# Mutating a minibinder against ribosomal protein uS8

The target is bacterial small ribosomal subunit protein uS8.

Target sequence: MMTDPISDMLTRIRNGNLVYKEYVDVPYSKMKEEILKVLKEEKYIKDYECVTEDKRKLLRVYLLYLPGKRRVINEIKRISTPGRRIYVDKKNIPVVKEGYGIAVLTTSKGIMSNKKAKEIGIGGEVLFYIW

Starting binder: NKEEEEEEISKLTKEQLLQIVHNYIPYVYRFILIAEETDGDPEEAKIILRALKEILKELKNEDNPEERAKLLRRARRLMEKLERIVEKDEEKNQ

This is the structural model for those sequences.
């Protein structure tokens, strides 16, 4: 199966960012919520909330922009996919765009940024880069 | 090594230089937002952000490759200054 719900969320965020939407909605999942928590903590998004619309549970992602219609998010690159998983150990945690971007990882201790994974000394699956 | 960095910069196209500086701006902005929420000191980072925006504007209009390289070096010095600020804030929060 080639369905990738994480890529779907990232694409909606990318497309909303390109046209300066205030928010985008994505179908709810716990994994998506945990990813959004990391993005909010890293200030790539303004906020998120769980909402119900037409009997469907959604995550509403509030997008963040710089003054003057400048974007906070430059690029999002999906790394590990269902068809090709990419894992790194603690010694190979990636540095994204000379350190000014982040990688989001799934680890045994939860979903976290590359900076937090390095502080803990743990590797994991690299979900995507964002910068 | 600075010699390798200078050679690498001289090989960059205008579009590549613009992308590099464009990527610095959101990083500085995110630092400012974090500092404001955690009782850090965002004021010097705000000055850096304004300077980076001016460099980006100058890069867009600069046709001379040597002058574009000078602009990137200015931007990188600002980012080095920011990294020292980041390290200082991280030490306070230890």
């Amino acid at each position: 199966m080639m369905t990738d719900p994480i890529s779907d969320m990232l694409t909606r965020i990318r497309n909303g960012n390109l046209v300066y939407k205030e928010y985008v909605d994505v179908p709810y999942s716990k994994m998506k919520e945990e990813i959004l928590k990391v993005l909010k903590e890293e200030k790539y998004i303004k906020d998120y909330e769980c909402v119900t619309e037409d009997k469907r549970k959604l995550l509403r992602v509030y997008l963040l922009y710089l003054p003057g219609k400048r974007r906070v998010i430059n690029e999002i690159k999906r790394i590990s996919t269902p068809g090709r998983r990419i894992y790194v150990d603690k010694k190979n945690i990636p540095v994204v765009k000379e350190g000014y971007g982040i990688a989001v990882l799934t680890t045994s201790k939860g979903i976290m940024s590359n900076k937090k994974a390095k502080e803990i000394g743990i590797g994991g699956e690299v979900l995507f880069y964002i910068w | 090594n600075k010699e390798e960095e200078e050679e690498e910069i001289s090989k960059l196209t205008k579009e590549q230089l613009l992308q590099i500086v464009h990527n610095y701006i959101p990083y500085v902005y995110r630092f400012i937002l974090i500092a404001e929420e955690t009782d850090g000191d965002p004021e010097e980072a705000k000055i850096i952000l304004r300077a980076l925006k001016e460099i980006l504007k100058e890069l867009k209009n600069e046709d001379n490759p040597e002058e574009r390289a000078k602009l990137l070096r200015r931007a990188r010095r600002l980012m080095e200054k920011l990294e020292r600020i980041v390290e200082k804030d991280e030490e306070k929060n230890q």

All structures and changes in binding described here are computed, not measured.

## Step 1: Asn23Arg/Ile25Leu/Ile34His

Does Asn23Arg/Ile25Leu/Ile34His make the binder bind better? Yes, predicted binding goes up, and this design becomes the incumbent, the base for further mutations.

All three sit in binder helix 2. Position 23 trades a hydrogen bond to target Asn74 for packing on target Tyr100. Leu25 settles against target Arg70, which isoleucine only grazes, while His34 eases off target Lys43. No single mutation can take the credit.

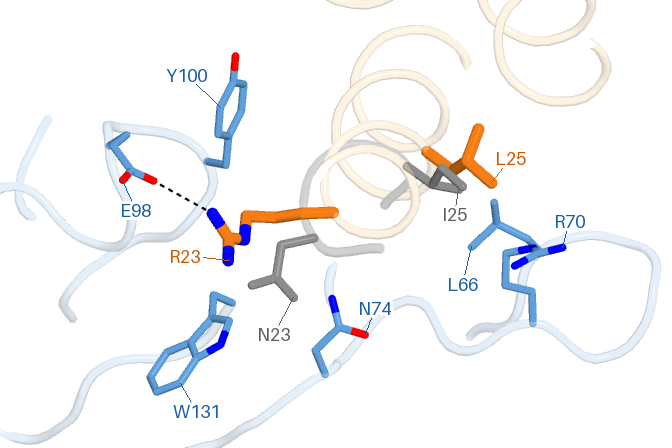
Asn23Arg and Ile25Leu near target Arg70, Asn74 and Tyr100, with old side chains gray, new ones orange and target residues blue. These views use one predicted model apiece and draw its polar contacts as dashes; only those that persist from model to model count as bonds in the text.

## Step 2: Pro26Gln/Met79Arg/Glu83Gln

Is binding better after Pro26Gln/Met79Arg/Glu83Gln, or not? It is predicted to be far worse, so the incumbent stays.

In the incumbent, Pro26 of helix 2 rests on target Leu66 and Val72. From helix 4, Met79 lies against target Tyr100 and Glu83 brushes it. The variant has no reliable pose to show which change hurts.

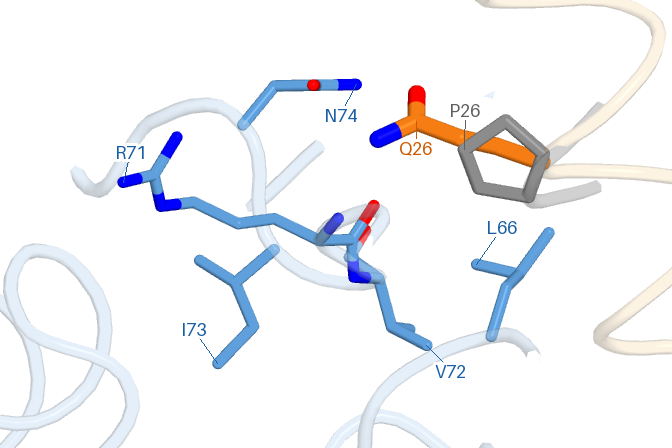
Pro26Gln overlaid on the incumbent's pose, near target Leu66 and Val72.

## Step 3: Pro26Met/Glu37Asp/Glu83Tyr

Does Pro26Met/Glu37Asp/Glu83Tyr reduce binding? Yes, predicted binding falls steeply, and the mutations are dropped.

Besides replacing the proline and enlarging residue 83, this shortens the helix 2 side chain that forms a salt bridge with target Lys43. The variant cannot be placed with confidence, and the cause stays open.

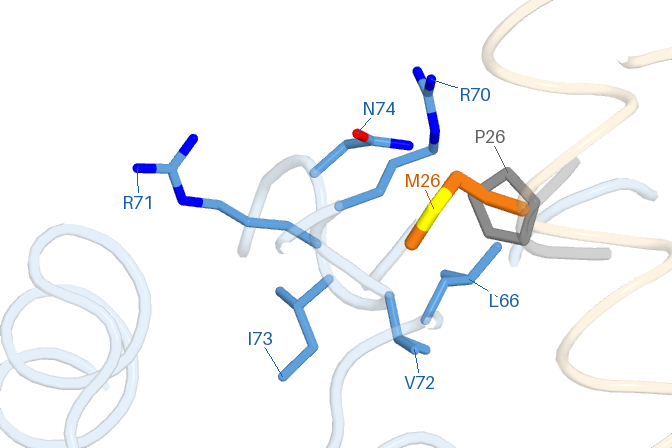
Pro26Met overlaid on the incumbent's pose, near target Leu66 and Val72.

## Step 4: Arg30Lys

Does Arg30Lys improve binding? No, predicted binding is far worse, and arginine stays.

Arg30, in helix 2, forms a salt bridge with target Glu42, hydrogen-bonds to that residue's backbone and to target Tyr44, and nestles among target Lys43, Tyr44 and Val72. Lysine keeps the charge but yields no convincing pose, suggesting that the site needs arginine's reach and broad hydrogen-bonding group.

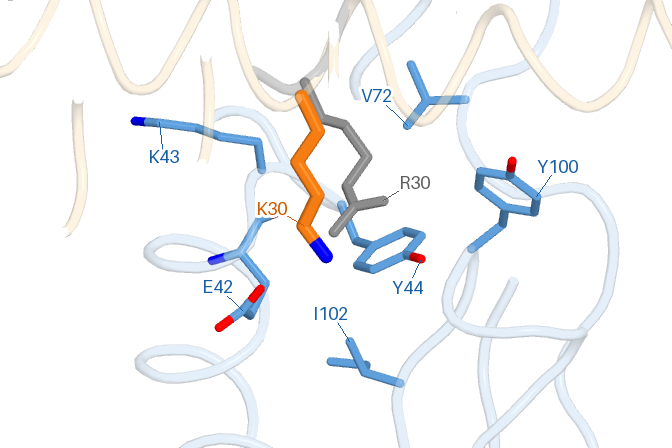
Arg30Lys overlaid on the incumbent's pose, among target Glu42, Lys43, Tyr44 and Val72.

## Step 5: Glu37Gln

Is binding better after Glu37Gln, or not? It is predicted to be worse, so glutamate stays.

Glutamine is similar in size but lacks the charge for a salt bridge to target Lys43. The pose becomes uncertain, and the missing charge is the likely reason.

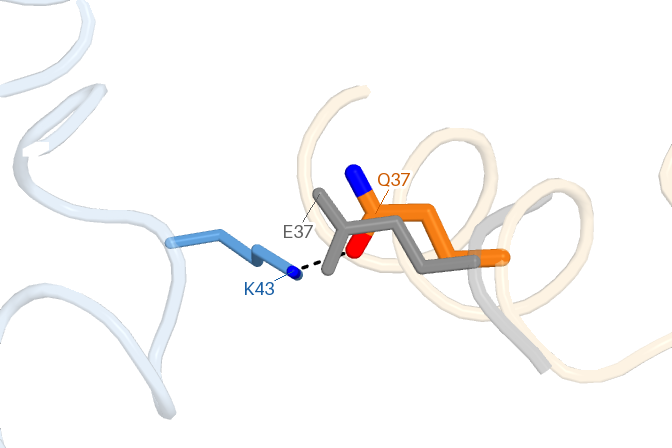
Glu37Gln beside target Lys43.

## Step 6: Pro26Ser/Glu37Asp

Does Pro26Ser/Glu37Asp weaken binding? Yes, computed binding drops sharply, and the incumbent stands.

The pair alters both the contact with target Leu66 and Val72 and the reach toward target Lys43. Aspartate may be too short for the salt bridge, but no trustworthy pose emerges, and neither mutation is tested alone.

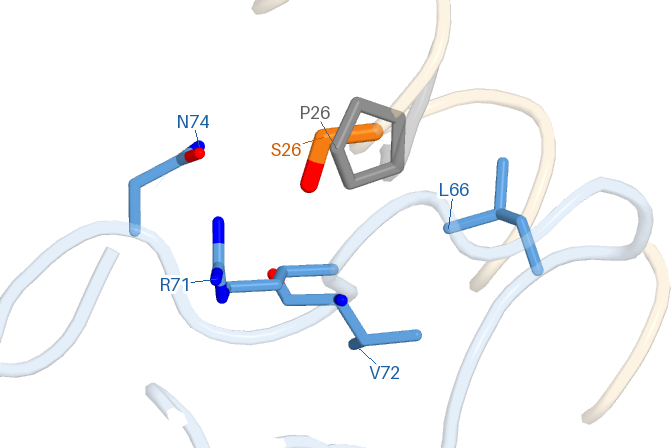
Pro26Ser overlaid on the incumbent's pose, near target Leu66, Val72 and Asn74.

## Step 7: Lys53Leu

Does Lys53Leu make the binder bind better? Yes, predicted binding rises, giving a new incumbent.

Lys53, in helix 3, has no lasting target contact, whereas leucine leans on target Arg70. The gain plausibly comes from replacing a positive charge near that arginine with a nonpolar surface. Binder Pro26 meanwhile loses its packing on target Leu66.

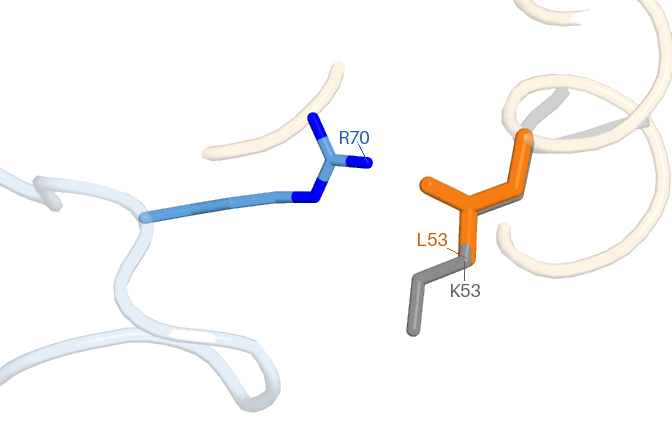
Lys53Leu beside target Arg70.

## Step 8: His22Asn

Is binding better after His22Asn, or not? Not better; the prediction is about the same, and histidine stays.

His22, in helix 2, has no stable partner, and asparagine only skims target Arg70 and Asn74, apparently too lightly to matter.

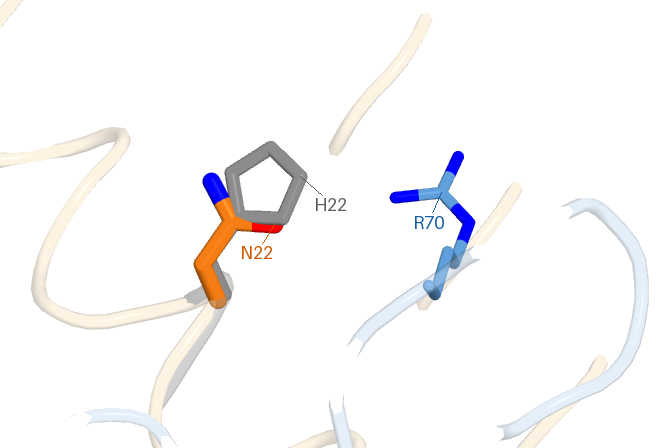
His22Asn near target Arg70.

## Step 9: Tyr29Val/Glu37Gln/Glu90Lys

Does Tyr29Val/Glu37Gln/Glu90Lys reduce binding? Yes, the predicted loss is large, and the set is discarded.

Tyr29, in helix 2, covers target Leu66, Pro67 and Val72, a patch valine is probably too small to span. The charge pairing with target Lys43 goes too, and Glu90 in helix 4, the salt-bridge partner of target Lys115, turns positive. The pose is unresolved, and all three may contribute.

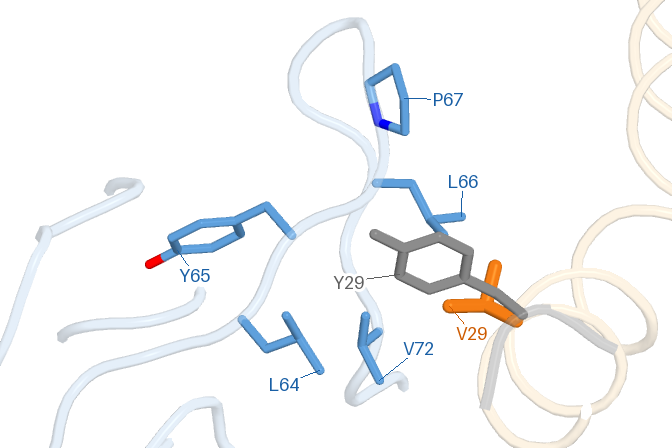
Tyr29Val near target Leu66, Pro67 and Val72.

## Step 10: Pro26Tyr/Leu53Tyr

Does Pro26Tyr/Leu53Tyr strengthen binding? No, modelled binding is far weaker, so neither is kept.

Large rings replace the side chains resting on target Val72 and Arg70, respectively. Crowding is plausible, though there is no dependable pose to confirm it.

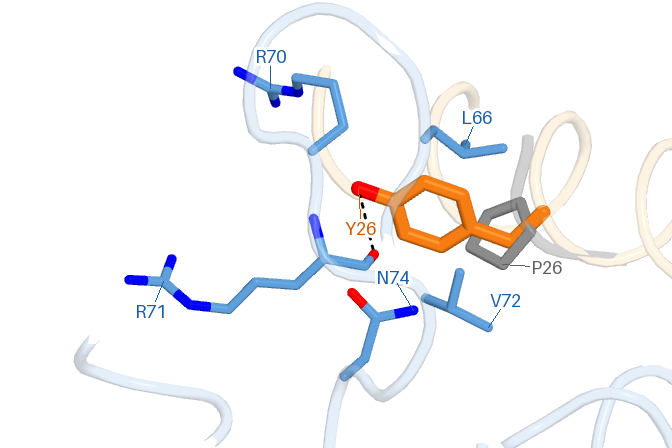
Pro26Tyr near target Arg70, Val72 and Asn74.

## Step 11: Pro26His

Is binding better after Pro26His, or not? It is predicted to be much worse, and the incumbent remains.

Changing only this contact with target Val72 leaves the binder without a credible pose. Together with the glutamine, methionine and tyrosine variants, this suggests that position 26 has little room.

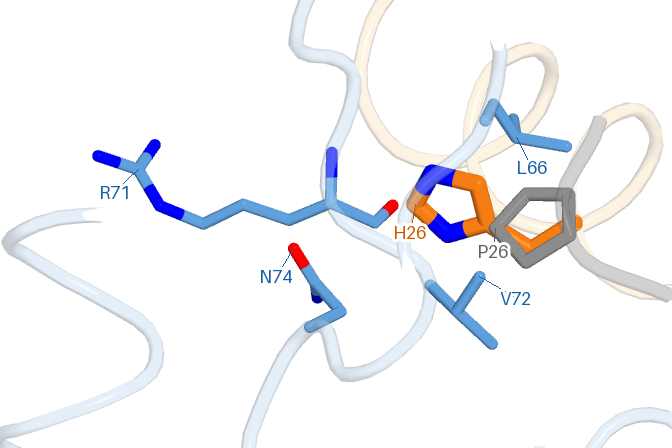
Pro26His near target Arg71, Val72 and Asn74.

## Step 12: Leu25Tyr/Arg30Leu/Glu37Arg

Does Leu25Tyr/Arg30Leu/Glu37Arg reduce binding? Yes, predicted binding falls a long way, and none is retained.

Leucine cannot reproduce Arg30's polar bonds to target Glu42 and Tyr44, and Arg37 would face the like charge of target Lys43. Tyr25 adds bulk where leucine lightly touches target Leu66 and Arg70. With the pose in doubt, these explanations remain inferences.

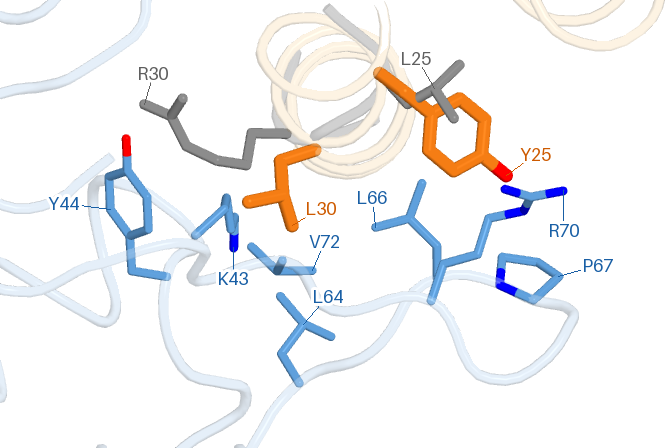
Arg30Leu and Leu25Tyr overlaid on the incumbent's pose, near target Tyr44, Leu66 and Arg70.

## Step 13: Pro26Ser/Tyr27Phe

Does Pro26Ser/Tyr27Phe make the binder bind better? Yes, predicted binding rises greatly, and this becomes the incumbent.

Ser26 keeps the packing on target Val72 and adds a hydrogen bond to its backbone, which proline cannot donate. Phe27 lies against target Tyr100, as tyrosine does. Elsewhere, binder Arg23 gains packing on target Lys97 and Trp131, binder Glu83 hydrogen-bonds to target Tyr100, and binder Glu90 loses its salt bridge.

Serine also appears in step 6, so that loss may reflect Glu37Asp or the different background. Neither mutation here is isolated.

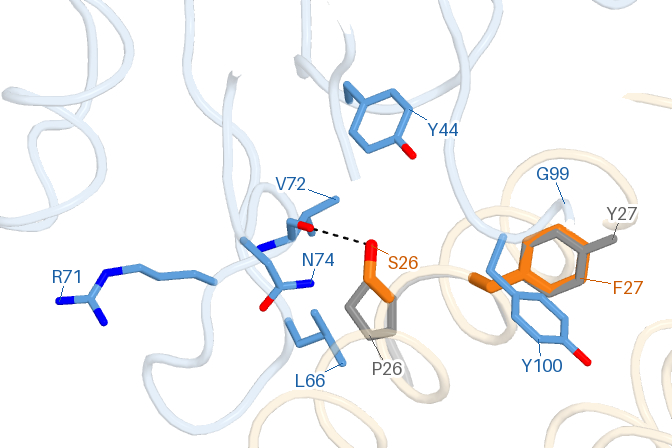
Pro26Ser and Tyr27Phe near target Val72 and Tyr100.

## Step 14: His34Ile

Is binding better after His34Ile, or not? It is computed to be far worse, so histidine stays.

In this incumbent, His34 hydrogen-bonds to the backbone of target Glu41 and rests on target Lys43. Restoring the original isoleucine leaves no well-defined pose, perhaps because its side chain cannot make that bond.

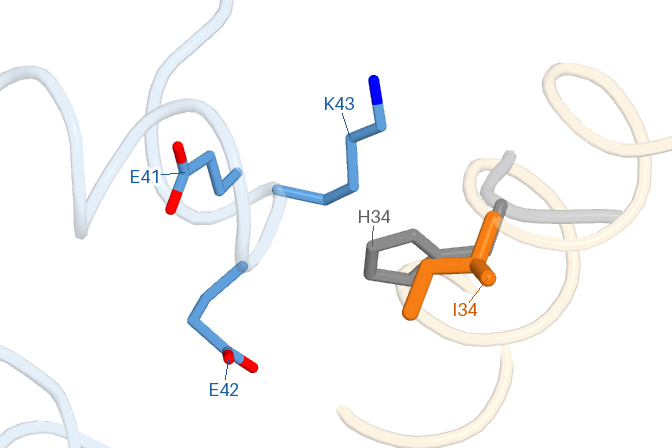
His34Ile overlaid on the incumbent's pose, near target Glu41, Glu42 and Lys43.

## Step 15: Glu83Arg

Does Glu83Arg reduce binding? No, it increases predicted binding, and Arg83 joins the incumbent.

Local contacts do not explain this: the hydrogen bond to target Tyr100 disappears, and arginine finds no steady partner. The benefit may be indirect, since binder Ser26 gains hydrogen bonds to target Asn74 and the backbone of target Arg71, and binder Glu90 regains its salt bridge with target Lys115.

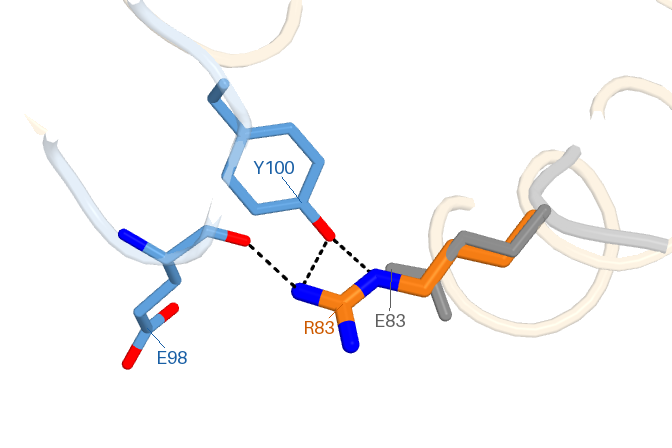
Glu83Arg near target Glu98 and Tyr100.

## Step 16: Glu8Lys/Arg23Asn

Does Glu8Lys/Arg23Asn improve binding? No, predicted binding stays about the same, and the incumbent is kept.

Position 8, in helix 1, has no persistent target contact either way. Asn23 gives up most of arginine's packing on target Lys97, Tyr100 and Trp131, but also removes a like charge beside that lysine. The effects may cancel.

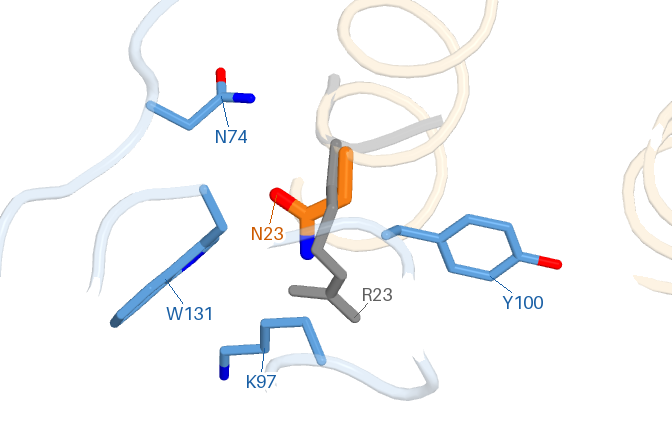
Arg23Asn near target Lys97, Tyr100 and Trp131.

## The final design and what uS8 wants

The best design comes from step 15. It carries Asn23Arg/Ile25Leu/Pro26Ser/Tyr27Phe/Ile34His/Lys53Leu/Glu83Arg, has a confidently modelled interface, and is predicted to bind far better than the start.

Final binder: NKEEEEEEISKLTKEQLLQIVHRYLSFVYRFILHAEETDGDPEEAKIILRALLEILKELKNEDNPEERAKLLRRARRLMEKLRRIVEKDEEKNQ

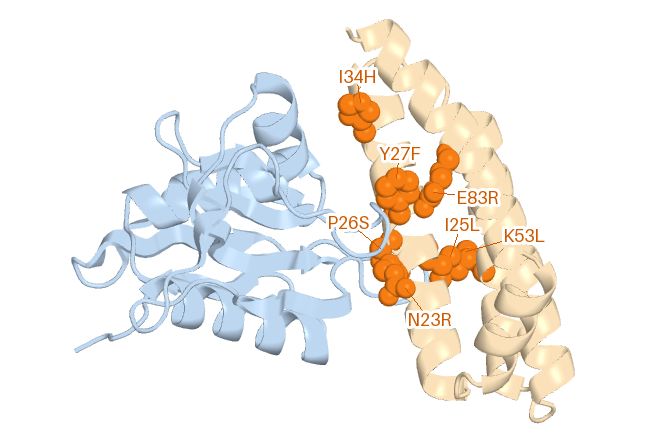
The final complex, with the target pale blue, the binder pale orange and side chains that differ from the start as orange spheres.

The predictions favor an interface carried by binder helix 2, with arginine at 30 for target Glu42 and Tyr44, and glutamate at 37 for target Lys43. They favor a small hydrogen-bonding serine at 26 against target Val72, paired with phenylalanine at 27 on target Tyr100. Histidine is preferred to isoleucine at 34, although it is not among the final model's main contacts.

Around these, the favored design keeps aromatic Tyr29 on the target's nonpolar patch, leucine at 53 against target Arg70, and acidic Glu90 opposite target Lys115. Arginine at 83 seems to help indirectly, while binder positions 8, 22 and 23 tolerate the changes tried.

The predictions argue against bulk at 26, losing the negative charge at 37, and replacing Arg30, even with lysine.